User: The target is a polyubiquitin-like protein: MGKIFQVIIYGLRDEKIIIDLGSTEEEMNNTTVLELKTKIVLRLPGNSDSPEDLRLIFANKELKDSAKLSDYQIKDNSVILMILRLPGKN

The starting antibody Fv, numbered sequentially along each chain, is: VH: QVQLVQSGAEVKKPGASVKVSCKASGYTFTDYVINWVRQAPGQGLEWMGDIIFITDYIQYDKKFQGRVTMTRDTSISTAYMELSRLRSDDTAVYYCARKSIGGKPSDGLGVWGQGTTVTVSS VL: DIQMTQSPSFLSASVGDRVTITCRASQGIRSYLAWYQQKPEKAPKRLIYAASKLASGVPSRFSGSGSGTEFTLTISSLQPEDFATYYCQQYLYVPFTFGQGTKLEIK

A model of the two together, with the target as the first chain:
Amino acid sequence: MGKIFQVIIYGLRDEKIIIDLGSTEEEMNNTTVLELKTKIVLRLPGNSDSPEDLRLIFANKELKDSAKLSDYQIKDNSVILMILRLPGKN
Amino acid sequence: QVQLVQSGAEVKKPGASVKVSCKASGYTFTDYVINWVRQAPGQGLEWMGDIIFITDYIQYDKKFQGRVTMTRDTSISTAYMELSRLRSDDTAVYYCARKSIGGKPSDGLGVWGQGTTVTVSS
Amino acid sequence: DIQMTQSPSFLSASVGDRVTITCRASQGIRSYLAWYQQKPEKAPKRLIYAASKLASGVPSRFSGSGSGTEFTLTISSLQPEDFATYYCQQYLYVPFTFGQGTKLEIK
Repeated sequence: MGKIFQVIIYGLRDEKIIIDLGSTEEEMNNTTVLELKTKIVLRLPGNSDSPEDLRLIFANKELKDSAKLSDYQIKDNSVILMILRLPGKN
Repeated sequence: QVQLVQSGAEVKKPGASVKVSCKASGYTFTDYVINWVRQAPGQGLEWMGDIIFITDYIQYDKKFQGRVTMTRDTSISTAYMELSRLRSDDTAVYYCARKSIGGKPSDGLGVWGQGTTVTVSS
Repeated sequence: DIQMTQSPSFLSASVGDRVTITCRASQGIRSYLAWYQQKPEKAPKRLIYAASKLASGVPSRFSGSGSGTEFTLTISSLQPEDFATYYCQQYLYVPFTFGQGTKLEIK
């Protein structure tokens, strides 16, 4: 029985969310950004929107939905910033 | 007690650069966000950008893109804003202000520096 | 960018009056709105955050309400120290724009 791999999500409002990404490094590495956004939205209270409304930032880079977390060298306990996308913006 | 103390007033010529410092005390500097806001004489508040220390992420208002650089030195709990290619309409008071992040209570710009007057004249 | 429009731009009132200042966003900002008070030659001071939450140390005569695109700041009984300029700010979408300000003068 192993370690739980996770990331820490900070919002600019008052959000701090810990997301479990699995029990193996491979599970975390193969998680897509879109999958991560989906997990985050399920944890947001109230008037939650779809994953497309989130921007995720790690190490000064905005994360693309189709990429894997490992493409950005995101590791266990990495801190990821979330920001809401302005509706109607590309 | 929590406070932000800014560097002193500056008088500059058009085309020069200015670098304003903002020294934080009384809290864990890297747990928050520093915003930069300016106010031209007789005018309203204008948001310039912020620096989010936990991810070292910087956001600028597009009107300052290419002229503004926001940096930090965490060893002395200090944020910096540098504005280059100064014009007379950059004459303003420049403020730093602290915003919480990541589950901390109290949103908005809760702690402000005293302001730094920058005068750009030929 | 989201425009924040305050009304009125200028307001004159007497001590003891109830005053209301309105702030409108060009697009929905949910409740991510703050109100600031600024006295001459001073840095702004936060009064309200999250549209309606009173900041620590701010007198209870100040209150905020609204969500979406329309917000109000209310001073229930105006005091001499309340003459100042008031600004709203949205902090949901970058750039985090301010309203143009409402200057409140005491008659």

Every structure and binding effect discussed here is a computational prediction, not a measurement.

In round one, what do VH D56N, VH D107S and VL Y32F do to binding?

Model: They are predicted to weaken it greatly, so the starting design stays the running best. In that design, VH Asp107 and VL Tyr32 both lie against target Arg13, while VH Asp56 only grazes target Asn60. The replacements remove two negative charges and a hydroxyl. The variant cannot be placed reliably on the target, so its contacts cannot show which loss matters.

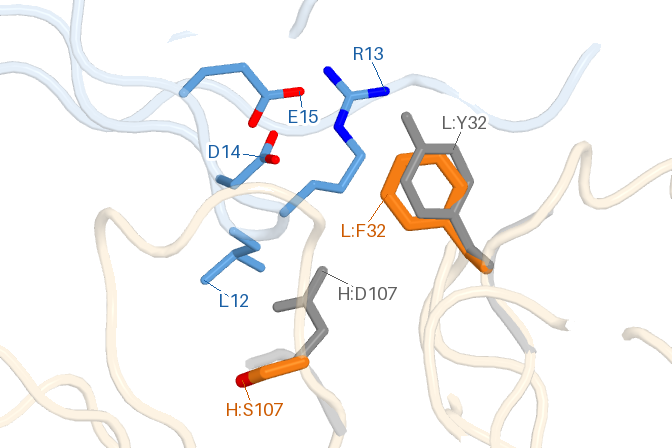
VL Y32F and VH D107S are overlaid on the earlier pose, with old side chains gray, new ones orange and target Leu12 to Glu15 blue. Dashes in these pictures mark polar contacts in a single prediction; the text goes by what most predictions agree on, which may be fewer bonds.

User: Could you estimate whether VH I52V, VH I101L and VL R30T together strengthen, weaken or preserve binding?

Model: They weaken it sharply, by this estimate. VH Ile52 and Ile101 both meet target Leu12, with Ile52 also reaching target Leu81, and VL Arg30 forms a salt bridge with target Asp49. No dependable pose emerges afterward. Reshaping the hydrophobic contact or removing the charge could each be responsible.

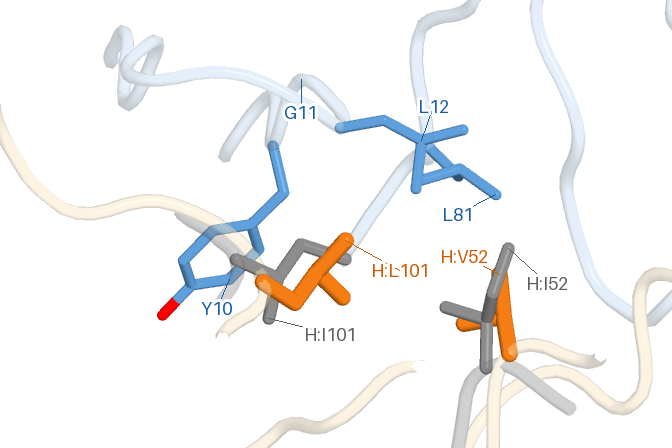
VH I101L and I52V appear with target Tyr10, Leu12 and Leu81.

User: Would swapping the running best for the variant with VH S100E and VL Y32T improve our hit?

Model: No, it is a large predicted setback, with no trustworthy pose. VH Ser100 only brushes target Leu12, whereas VL Tyr32 rests against target Arg13. Threonine cannot offer arginine a broad aromatic face, and glutamate brings a charge near a hydrophobic residue. Either might do the damage.

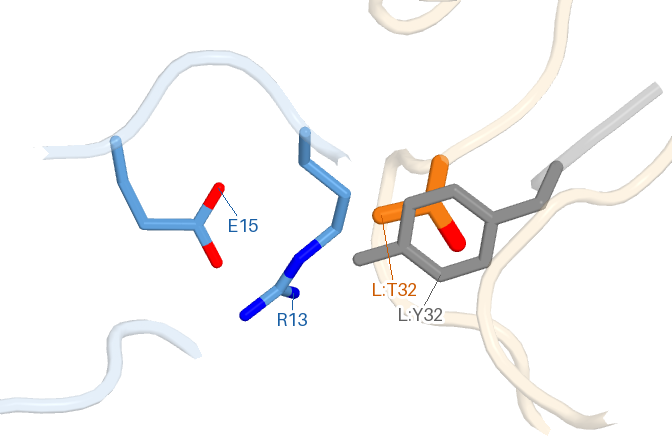
VL Y32T is shown with target Arg13 and Glu15.

User: Is VH I101S alone expected to be affinity-enhancing or affinity-reducing?

Model: It is expected to be strongly reducing. VH Ile101 sits against target Leu12, and with serine there the complex no longer settles into a reliable arrangement. Since this is the only replacement, it suggests that the position needs more nonpolar surface than a small polar side chain supplies.

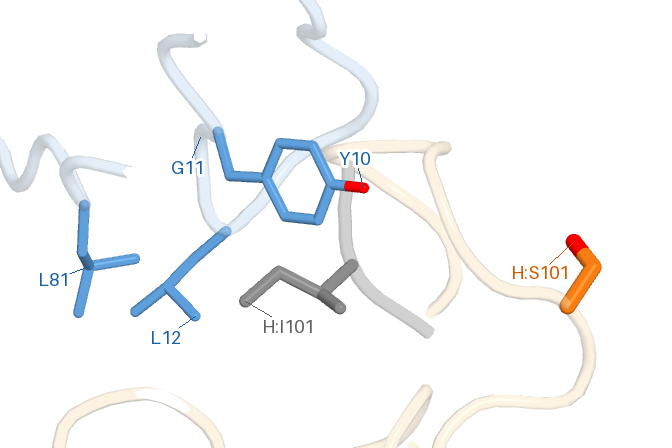
VH I101S is overlaid on the earlier pose beside target Tyr10, Leu12 and Leu81.

User: What does VH I101F do to binding?

Model: It weakens predicted binding, though less than serine does. The phenylalanine lies against target Tyr10 where isoleucine meets target Leu12, and VH Tyr57 loses its contact with target Asn60. Hydrophobicity alone seems insufficient at this spot in CDR-H3, where isoleucine's compact, branched shape may fit better than a ring.

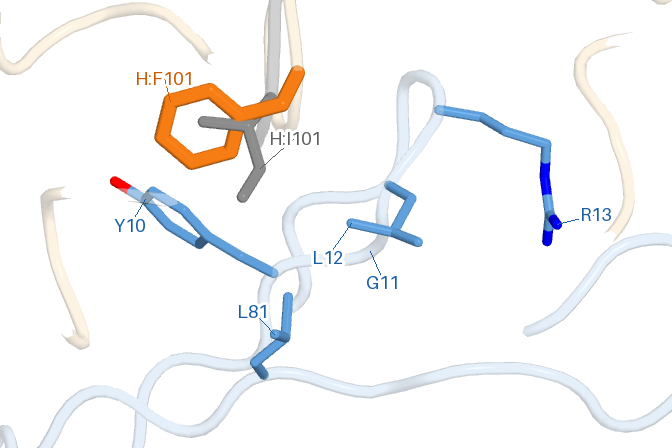
VH I101F appears with target Tyr10, Leu12 and Leu81.

User: What is your best estimate of how VH G103P with VH D107R affects binding?

Model: The pair weakens it severely, by this estimate. VH Gly103 makes a backbone-to-backbone hydrogen bond with target Asp14, and VH Asp107 touches target Arg13. Proline restricts the backbone and lacks an amide hydrogen, while the new arginine could repel Arg13. Both explanations are tentative, since the variant's placement is uncertain.

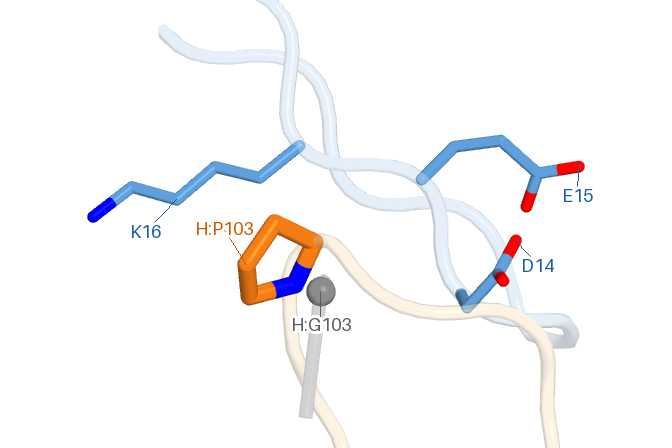
VH G103P is overlaid on the earlier pose near target Asp14, Glu15 and Lys16.

User: Would adopting VH I101W, VH G102L and VL Y93A improve our hit?

Model: No, the prediction is a major setback, without a credible pose. In the running best, VH Ile101 meets target Leu12, VH Gly102 shares a backbone hydrogen bond with target Gly11, and VL Tyr93 lies along target Leu84 to Pro87. The variant may crowd CDR-H3 while stripping a broad contact from CDR-L3.

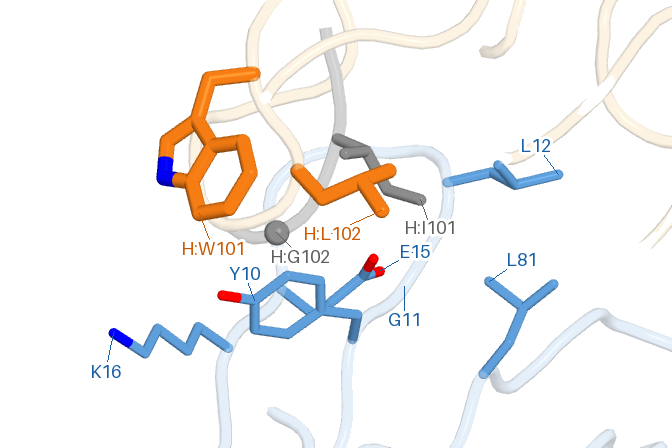
VH I101W and G102L are overlaid on the earlier pose near target Tyr10, Gly11 and Leu12.

User: Are VH I54A, VH K99R and VL Y32W expected to enhance or reduce affinity?

Model: They are expected to reduce it greatly. VH Ile54 contacts target Tyr10 and Val79, VH Lys99 hydrogen-bonds to the backbone of target Leu12, and VL Tyr32 supports target Arg13. Alanine gives up nonpolar surface, and the two larger residues may not fit, but the new contacts cannot be assigned with confidence.

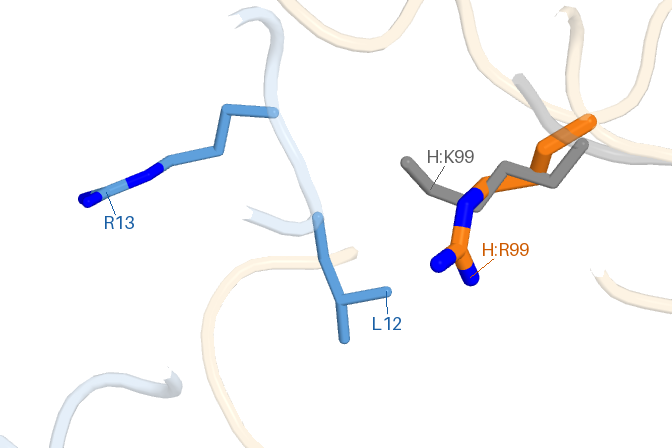
VH K99R is overlaid on the earlier pose beside target Leu12 and Arg13.

User: What do VH D56S and VH G102N do to binding?

Model: They weaken modelled binding drastically and leave the pose unresolved. VH Asp56 hardly reaches target Asn60, whereas VH Gly102 bonds to the backbone of target Gly11. That makes the glycine the likelier sensitive site, although a paired change cannot establish it.

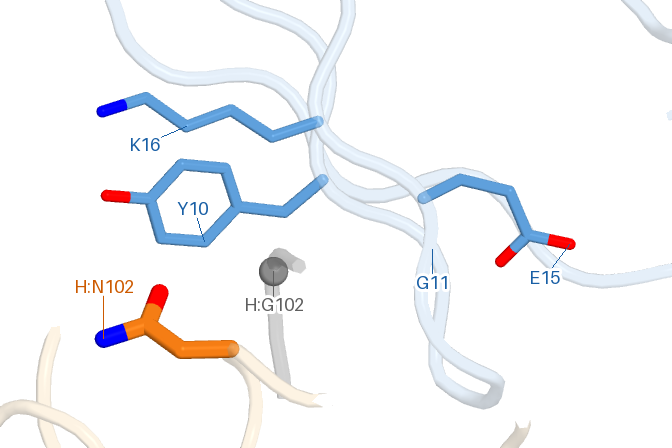
VH G102N is overlaid on the earlier pose near target Tyr10, Gly11, Glu15 and Lys16.

User: Could you estimate whether VH G102A by itself strengthens, weakens or preserves binding?

Model: It weakens binding greatly, by this estimate, and the starting design remains the running best. Adding just a methyl group to the residue that bonds with target Gly11 is enough to lose a reliable pose. The loop probably needs either glycine's small size or a backbone conformation that other residues adopt poorly.

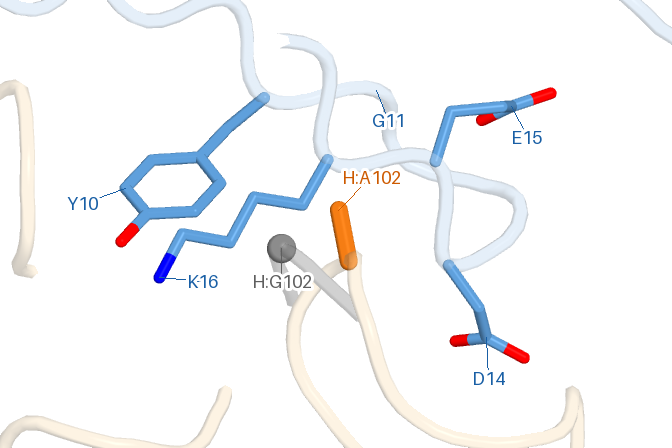
VH G102A is shown with target Tyr10, Gly11 and Asp14 to Lys16.

User: Would swapping the running best for the VH T55Q variant improve our hit?

Model: Yes, it is a predicted improvement and becomes the running best. VH Thr55, in CDR-H2, only skims the target. The longer glutamine fits against target Ile57, Phe58 and Leu81 and hydrogen-bonds to the backbone of target Ala59 and Val79, while its own backbone bonds to that of target Asn60. Its reach and amide tip appear to turn a loose approach into an anchor, outweighing the lost contact between VH Tyr57 and target Asn60.

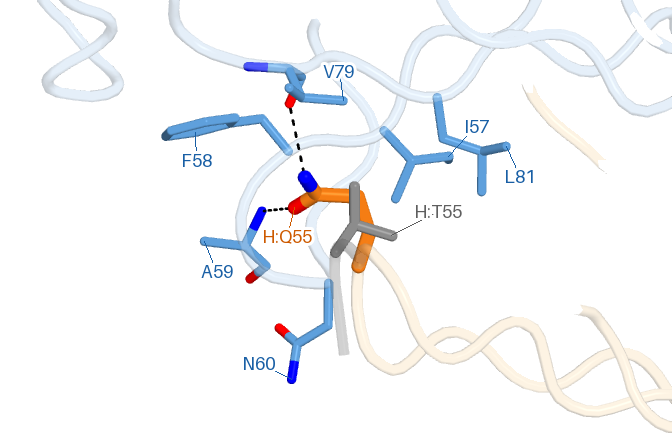
VH T55Q appears with target Ile57 to Asn60, Val79 and Leu81.

User: Is VL R30L expected to be affinity-enhancing or affinity-reducing?

Model: It is expected to be reducing, so arginine stays. VL Arg30, in CDR-L1, sits near the like charge of target Arg13 but also forms a salt bridge with target Asp49. Leucine makes no lasting contact with the target. The salt bridge is apparently worth more than relief from the repulsion.

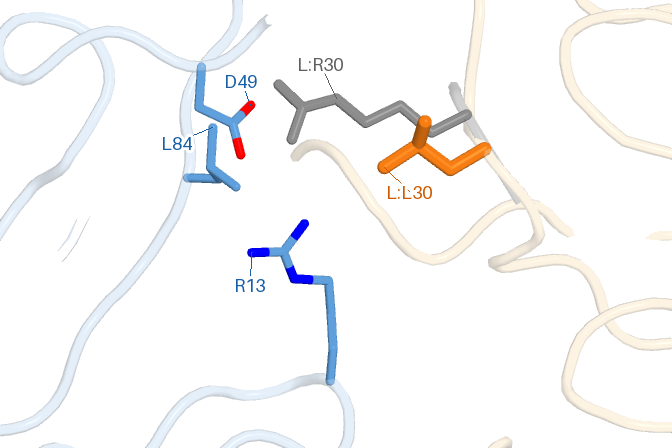
VL R30L is shown with target Arg13, Asp49 and Leu84.

User: What do VH I54V, VH D107S and VL L92Y do to binding?

Model: They strengthen predicted binding, and all three join VH T55Q in the running best. VL Tyr92 keeps leucine's contact with target Arg13 and adds a hydrogen bond to target Asp49. VH Asp107 by now lies near the like charge of target Asp14, whereas neutral serine nestles against that residue and bonds to it through the backbone. VH Val54 retains target Tyr10 but no longer reaches Val79.

Elsewhere, VH Gln59 and VL Val94 gain contact with target Ile83, and VH Gly102 loses its bond to target Gly11. Less repulsion and new hydrogen bonds plausibly help, but no single replacement can take the credit. VH D107S also appears in round one, so a poor combination need not rule out each of its members.

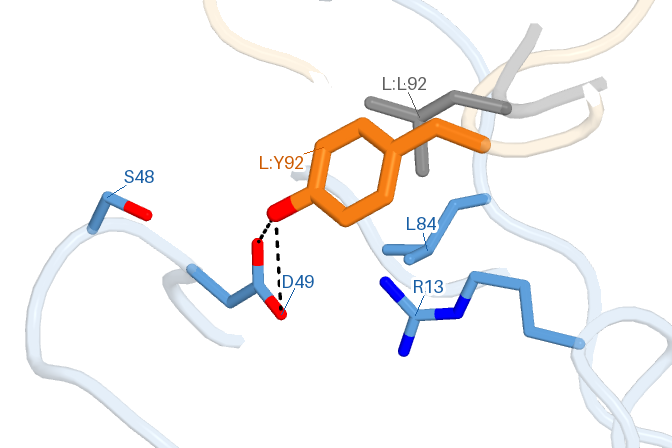
VL L92Y appears with target Arg13, Ser48, Asp49 and Leu84.

User: What is your best estimate of binding with VH D56Y and VH G102Y?

Model: It is much weaker, by this estimate, and neither is kept. VH Asp56 grazes target Asn60, and VH Gly102 now only brushes target Tyr10, Gly11, Glu15 and Lys16. With two tyrosines, no convincing pose is found. This fits a continuing need for glycine even without its hydrogen bond, though VH D56Y may contribute.

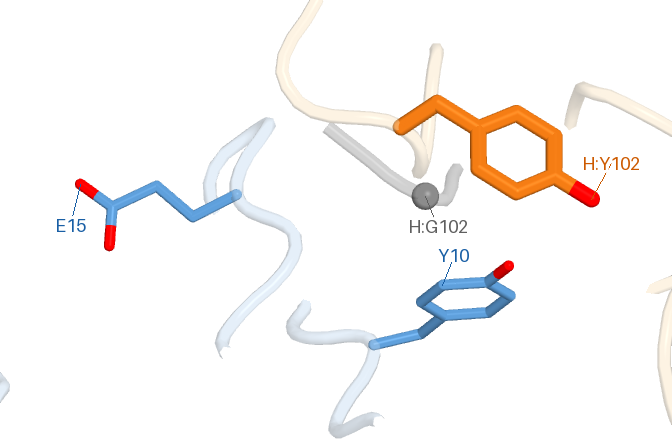
VH G102Y is shown with target Tyr10 and Glu15.

User: Would moving to VH Q55M, VL Y91L and VL Y92F improve our hit?

Model: No, it is a severe computed setback, and the variant's position is in doubt. Methionine lacks the amide that VH Gln55 offers the backbone of target Ala59 and Val79. Leucine removes the VL Tyr91 ring from target Arg13, and phenylalanine lacks the hydroxyl that VL Tyr92 can offer target Asp49. Any of these losses could matter.

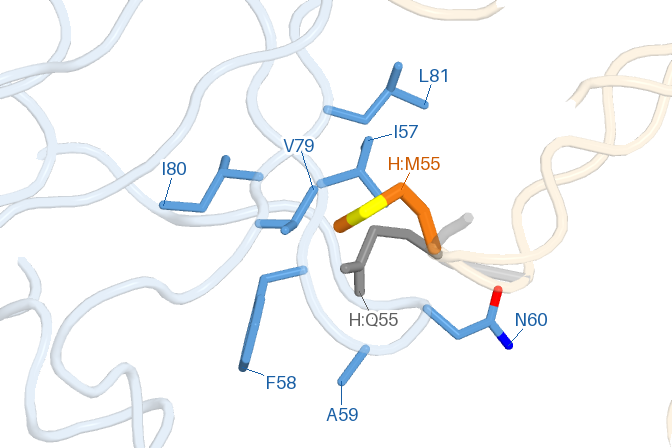
VH Q55M appears with target Ile57 to Asn60 and Val79 to Leu81.

User: Are VH D56N and VL V94Q expected to enhance or reduce affinity?

Model: They are expected to reduce it, so the running best stands. VL Val94 rests on target Ile83 and shares a backbone hydrogen bond with target Leu84. Glutamine there only skims target Leu12 and Ile83, and VH Gln59 also loses Ile83. VH residue 56 stays at the fringe of target Asn60 either way, so losing the compact, nonpolar valine is the likelier cause.

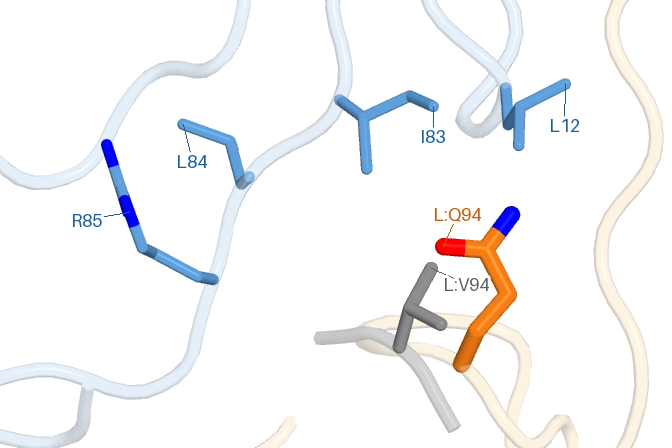
VL V94Q is shown with target Leu12 and Ile83 to Arg85.

User: What do VL Y92Q and VL P95E do to binding?

Model: They strengthen it in the prediction, and both are carried forward. VL Gln92 trades tyrosine's packing against target Arg13 and its bond to target Asp49 for a hydrogen bond to Arg13. VL Pro95 has no consistent target contact, and glutamate only just reaches target Lys89. The new bond, a weak charge attraction or a freer CDR-L3 backbone might help, but the contacts do not clearly explain the gain.

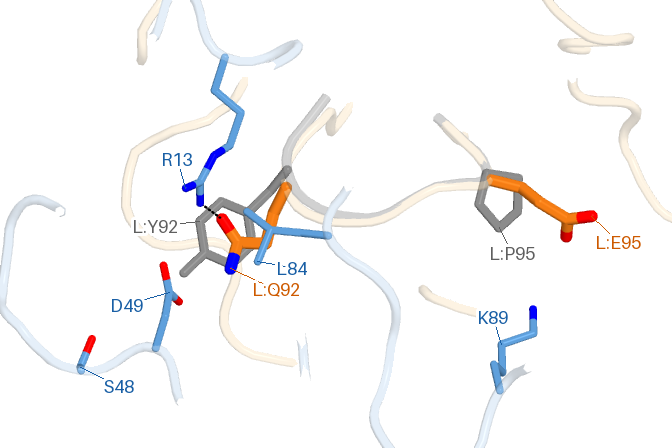
VL Y92Q and P95E appear with target Arg13, Asp49 and Lys89.

User: Which design is best overall?

Model: It carries VH I54V, T55Q and D107S with VL L92Q and P95E, and it is predicted to bind far better than the starting design.

Its sequence is: VH: QVQLVQSGAEVKKPGASVKVSCKASGYTFTDYVINWVRQAPGQGLEWMGDIIFVQDYIQYDKKFQGRVTMTRDTSISTAYMELSRLRSDDTAVYYCARKSIGGKPSSGLGVWGQGTTVTVSS VL: DIQMTQSPSFLSASVGDRVTITCRASQGIRSYLAWYQQKPEKAPKRLIYAASKLASGVPSRFSGSGSGTEFTLTISSLQPEDFATYYCQQYQYVEFTFGQGTKLEIK

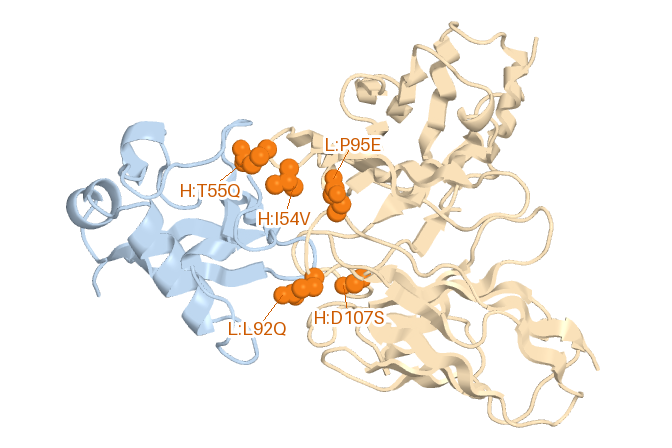
The whole final complex shows the target in pale blue, the binder in pale orange and the side chains that differ from the start as orange spheres.

User: What does this target want from a binder?

Model: The predictions favor nonpolar cover for target Tyr10, Leu12, Leu81 and Ile83, supplied by VH Ile52, Val54, Tyr57 and Ile101 and by VL Val94 and Phe96. VL Tyr93 extends that cover along target Leu84 to Leu86. Glutamine at VH 55, long enough to bond with the target's backbone, is the one gain traced to a single replacement.

Around the charged residues, they favor VL Tyr32 and Tyr91 against target Arg13, with VL Gln92 as its hydrogen-bond partner, and a positive VL Arg30 for target Asp49. Target Asp14 is met by small neutral serines at VH 100, 106 and 107. The support for VL Gln92 and VH Ser107 comes only from combined replacements.

The predictions also favor keeping glycine at VH 102, where even alanine is very costly, and less certainly at VH 103. They argue against serine or a bulky ring at VH 101, against giving up the VL Arg30 salt bridge, and probably against a long polar side chain at VL 94.